Interviewer: The target is a menaquinone-dependent protoporphyrinogen oxidase from Kribbella, with this sequence: MTVLITYATKMGATASIAAAIGVELRAAGFTVDVHELGAVQAVTPYDAVILGSAIYQGRWLPEAVRFLRRHERQLRTRRVWLFHSGPIGTGSRPDQPVPADVARLAREIGAPPVKTFAGDLQPDAVLHHADLERLVGDSRDWQDVRAWSHHIATALETPPAD

The starting binder is an antibody Fv: VH: QVQLVQSGAEVKKPGSSVKVSCKASGYTFTNYLISWVRQAPGQGLEWIGGIGTRLGITNYNAKFQGRVTITVDKSTTTAYMELSSLRSEDTAVYFCARDSLGKHYYGMAVWGQGTTVTVSS VL: DIQMTQSPSSLSASVGDRVTITCKASQSIYWVLAWYQQKPGKAPKFLIYAASNLHSGVPDRFSGSGSGTDFTLTISSLQPEDFATYFCQQLYDYPYTFGQGTKLEIK

Which part of the target are we looking at?

Designer: A helix near its C-terminus, roughly D144 to E157, along with the neighbouring loops and strands. Every structure and outcome here comes from computation rather than measurement. Antibody residues are numbered sequentially along each chain.

Interviewer: We begin with light-chain D93→Y. True or false: it binds less tightly than the starting design.

Designer: True, it is predicted to bind less tightly. An acid in CDR-L3 becomes a bulky aromatic, but neither version can be placed reliably on the target, so contacts offer no explanation. The aspartate stays.

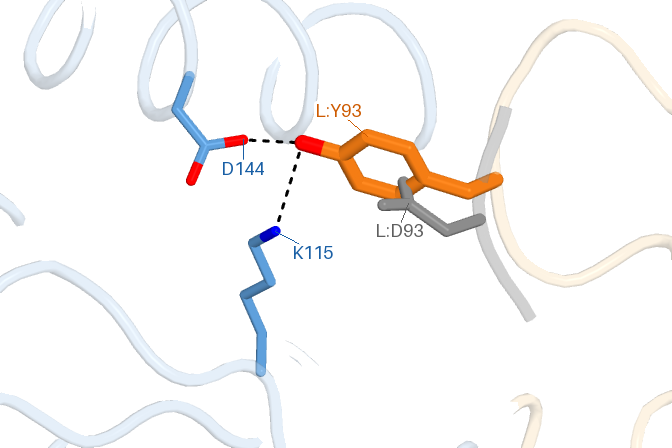
Light-chain D93→Y, with the old side chain in gray, the new one in orange, and target K115 and D144 in blue. Here and below, any dashes link polar atoms that lie close in one sampled model; the text counts only contacts that most of the models share.

Interviewer: Suppose heavy-chain I57→R is introduced. What happens to binding?

Designer: It is expected to weaken, so the starting design stands. This puts a long, positive side chain at a hydrophobic CDR-H2 position, but again there is no dependable binding arrangement to interpret.

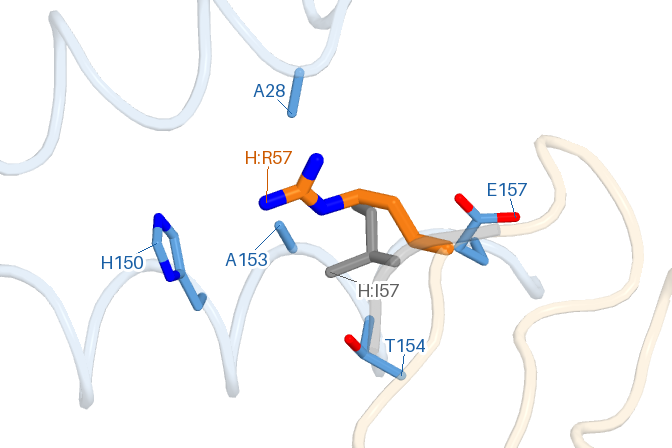
Heavy-chain I57→R, with target A28, H150, A153, T154 and E157.

Interviewer: Is binding lost with light-chain Y96→W?

Designer: No, there is a large predicted gain, and the change carries forward. The antibody now takes up a defined position, with this CDR-L3 tryptophan against target H151. Its broader ring probably gives the histidine a better surface to rest on.

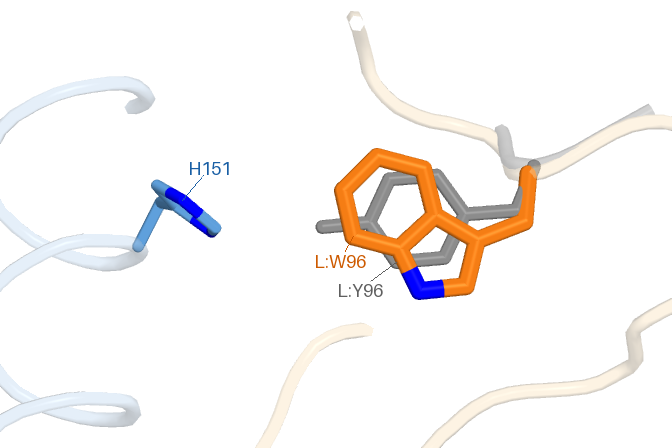
Light-chain Y96→W beside target H151.

Interviewer: Does heavy-chain L55→F cost us anything against the best design so far?

Designer: No, modelled binding improves, and the phenylalanine is kept. Both residues lie against target F30 and E157, and both hydrogen-bond to E157 through the CDR-H2 backbone. The ring may fill that space better, though contacts shift elsewhere too: heavy-chain L101 gains a backbone hydrogen bond to target T158, while light-chain Y94 loses its bond to target H151.

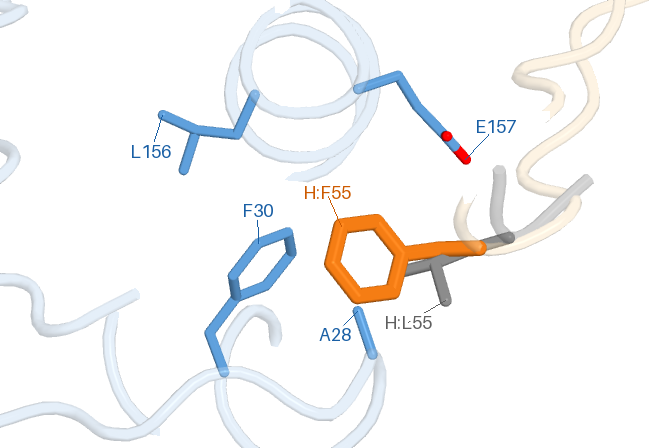
Heavy-chain L55→F, with target A28, F30, L156 and E157.

Interviewer: Does heavy-chain N31→D/G52→A/N59→R bind more tightly or more loosely than the best design so far?

Designer: Far more loosely, by prediction, so all three are dropped. Beforehand, heavy-chain N31 touches target P159, heavy-chain G52 grazes target E157, and heavy-chain N59 hydrogen-bonds to target T154. Afterwards the antibody has no reliable placement. New charges or crowding could be responsible, but this round cannot separate them.

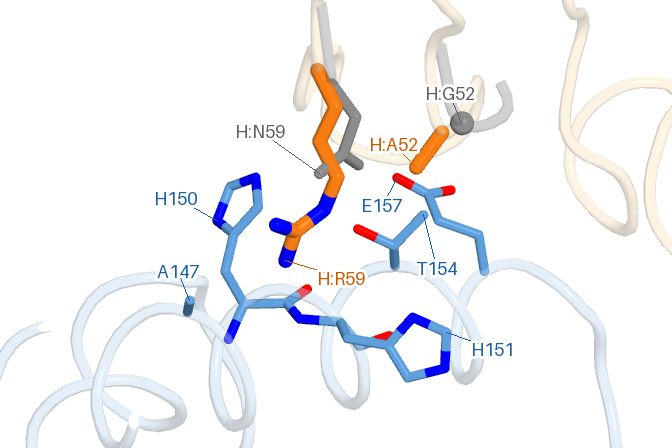
Heavy-chain G52→A/N59→R laid onto the earlier design's pose, with target A147, H150, H151, T154 and E157.

Interviewer: True or false: heavy-chain G102→K would outperform the best design so far.

Designer: False, it is predicted to fall far behind, and glycine stays. In CDR-H3, the glycine only brushes target R79 and T158. Lysine makes fuller contact with T158, but neighbouring heavy-chain L101 loses its backbone hydrogen bond to that residue and its contact with target T154. The loop may need glycine's small size or flexibility.

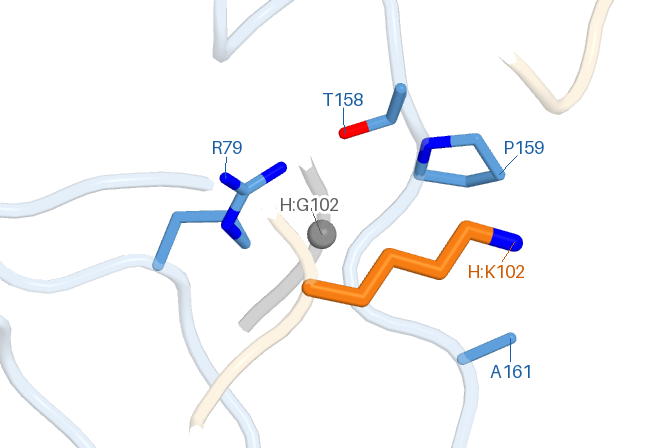
Heavy-chain G102→K, with target R79, T158, P159 and A161.

Interviewer: Next is heavy-chain N31→M with light-chain W31→Y/Y92→I. True or false: this binds less tightly.

Designer: True, much less tightly in the prediction, and none is kept. The methionine still touches target P159. Light-chain W31 covers target R107, P112 and P113, whereas tyrosine retains only P113 and adds a hydrogen bond to the target's A111 backbone. At light-chain 92, isoleucine gives up P113 and scarcely reaches target H151. Reduced aromatic cover over the prolines is a plausible cause, but no change is isolated.

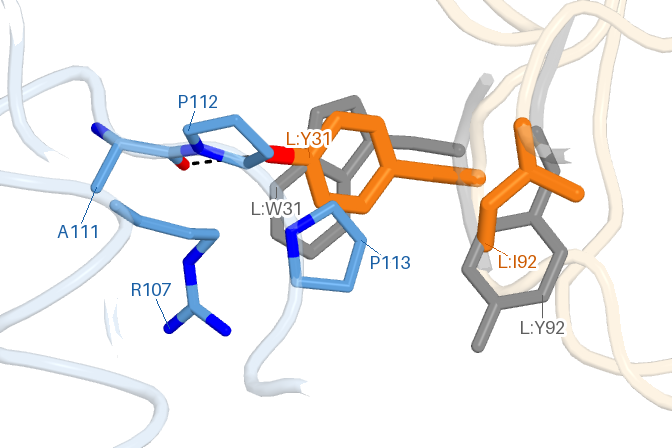
Light-chain W31→Y/Y92→I, with target R107, A111, P112 and P113.

Interviewer: Suppose heavy-chain I57→R/H104→Y and light-chain Y94→P arrive together. What happens?

Designer: Predicted binding improves, making this the best design so far. The antibody shifts on the target. The isoleucine lies along target H150, A153, T154 and E157. Arginine keeps A153 and E157, including the backbone hydrogen bond to E157, and adds a salt bridge to that glutamate. It also reaches target F30 and hydrogen-bonds to the backbone of target A28, while heavy-chain F55 leaves F30.

Light-chain position 94 moves from target H151 to A147, and heavy-chain 104 makes only glancing contact either way. Arginine's chemistry suits this spot, but it fares worse alone in the starting design, so the credit belongs to the group.

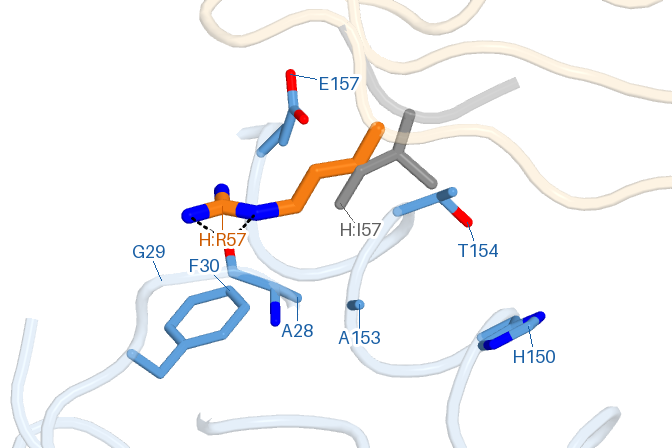
Heavy-chain I57→R, with target A28, F30, H150, A153, T154 and E157.

Interviewer: Is binding lost with heavy-chain D99→S?

Designer: Yes, computed binding declines sharply, so aspartate remains. Neither residue touches the target consistently, which suggests an indirect effect, perhaps on the shape of CDR-H3. Although some contacts appear elsewhere, heavy-chain Y105 leaves target P112 and light-chain P94 leaves target A147.

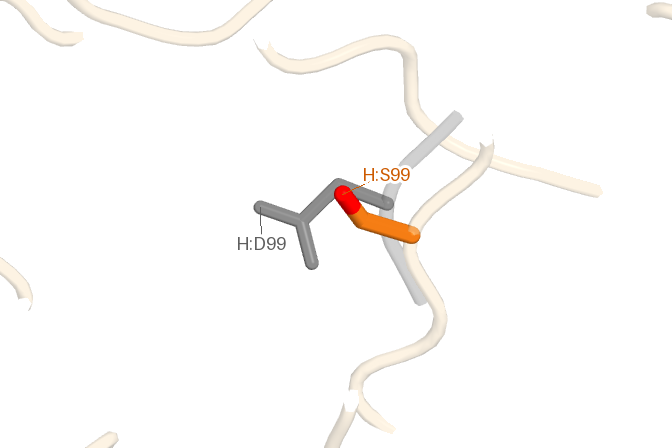
Heavy-chain D99→S, with no target residue close enough to draw.

Interviewer: Does heavy-chain N31→D alone cost us anything?

Designer: Yes, a great deal of predicted binding, and asparagine stays. Both side chains sit against target P159, so the contacts don't explain it. Their shapes are similar, which makes the added negative charge a suspect.

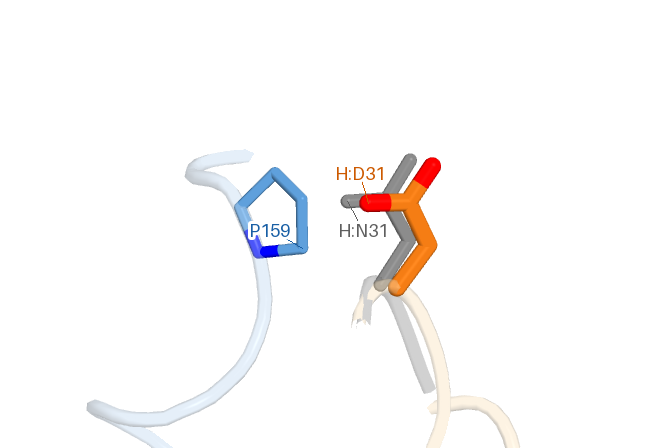
Heavy-chain N31→D beside target P159.

Interviewer: With heavy-chain T58→Q/Y105→F and light-chain W96→Y, is binding tighter or looser?

Designer: Looser, as modelled, and the set is discarded. Heavy-chain 58 skims target H150 and T154 either way. Heavy-chain 105 loses its contact with target P112 and its hydrogen bond to target H151. Light-chain 96 still meets H151 as tyrosine, and even adds a hydrogen bond. Losing tryptophan may matter, given its earlier effect, but the three changes are entangled here.

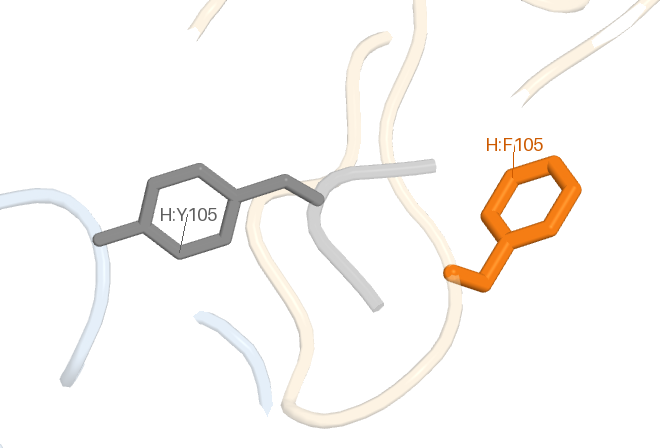
Heavy-chain Y105→F, with the old binder laid onto the new pose and no target residue near enough to draw.

Interviewer: True or false: light-chain A51→G would outperform the best design so far.

Designer: False, the two roughly tie in the prediction, and alanine is retained. This CDR-L2 position has no lasting contact with the target, with or without its methyl group.

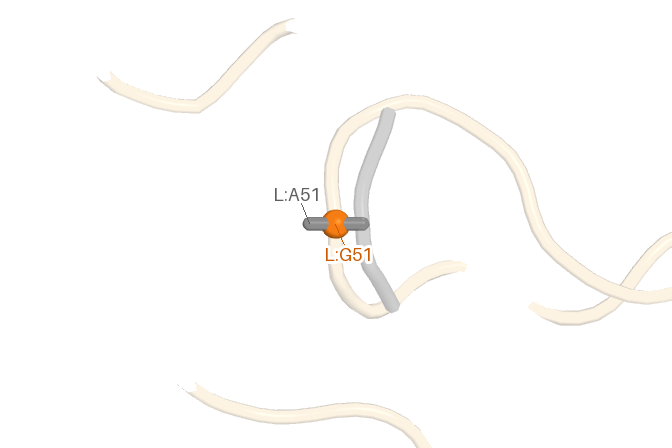
Light-chain A51→G, with no target residue within drawing range.

Interviewer: True or false: heavy-chain Y105→F by itself binds less tightly.

Designer: False, computed binding is roughly equal, though tyrosine stays. Without the hydroxyl, the hydrogen bond to target H151 disappears, and contact with target P112 goes too. Those interactions seem dispensable, which points to heavy-chain T58→Q, light-chain W96→Y or a combined effect in the earlier loss.

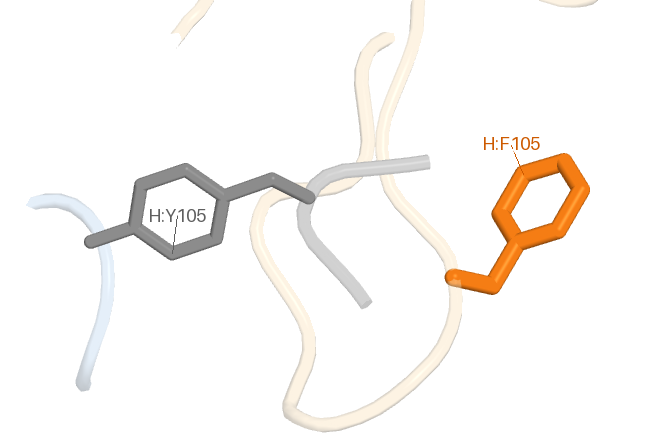
Heavy-chain Y105→F alone, with the old binder laid onto the new pose and no target residue close enough to show.

Interviewer: Suppose we have heavy-chain F55→M/Y105→D with light-chain V32→I. What happens?

Designer: Binding is expected to weaken greatly, and none carries forward. Beforehand, heavy-chain F55 meets target E157, heavy-chain Y105 meets target P112 and H151, and light-chain V32 meets target P113. The variant has no trustworthy placement. Removing two rings while adding a charge could be disruptive, but the cause is unresolved.

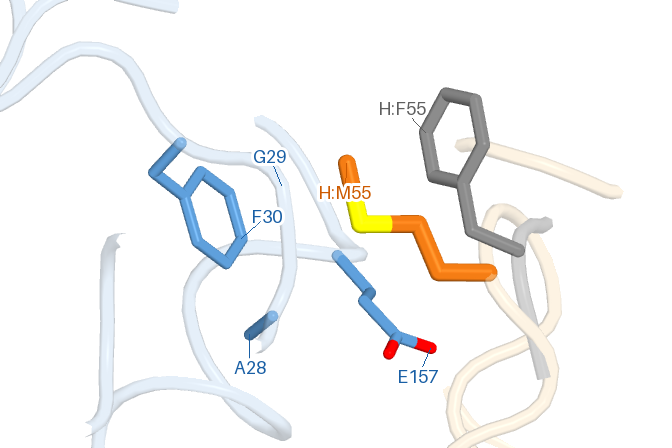
Heavy-chain F55→M, with target A28, G29, F30 and E157.

Interviewer: Which design is best overall?

Designer: The one carrying heavy-chain L55→F/I57→R/H104→Y and light-chain Y94→P/Y96→W. Its interface is confidently modelled, and it is predicted to bind far better than the start.

Its sequence is: VH: QVQLVQSGAEVKKPGSSVKVSCKASGYTFTNYLISWVRQAPGQGLEWIGGIGTRFGRTNYNAKFQGRVTITVDKSTTTAYMELSSLRSEDTAVYFCARDSLGKYYYGMAVWGQGTTVTVSS VL: DIQMTQSPSSLSASVGDRVTITCKASQSIYWVLAWYQQKPGKAPKFLIYAASNLHSGVPDRFSGSGSGTDFTLTISSLQPEDFATYFCQQLYDPPWTFGQGTKLEIK

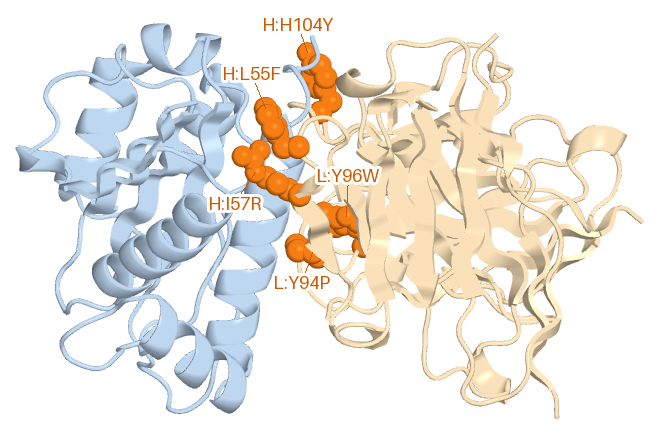
The whole final complex, with the target pale blue, the binder pale orange and side chains that differ from the start as orange spheres.

Interviewer: What does this target want from a binder?

Designer: The predictions favor covering three patches. Target H151 prefers tryptophan to tyrosine at light-chain 96, the clearest single gain. Target E157 takes backbone hydrogen bonds from heavy-chain 53 through 57, with phenylalanine favored at 55 and a salt-bridging arginine at 57, supported only alongside its companion changes. Target P113 is surrounded by aromatic and hydrophobic light-chain residues Y30, W31, V32 and Y92, while nearby light-chain D93 pairs with target K115.

They also favor keeping heavy-chain N31, D99 and G102, where aspartate, serine and lysine, respectively, are each costly. Avoid judging a position by its contacts alone: in these models, heavy-chain D99 matters without steadily touching the target, while heavy-chain Y105 can lose a hydrogen bond with little effect.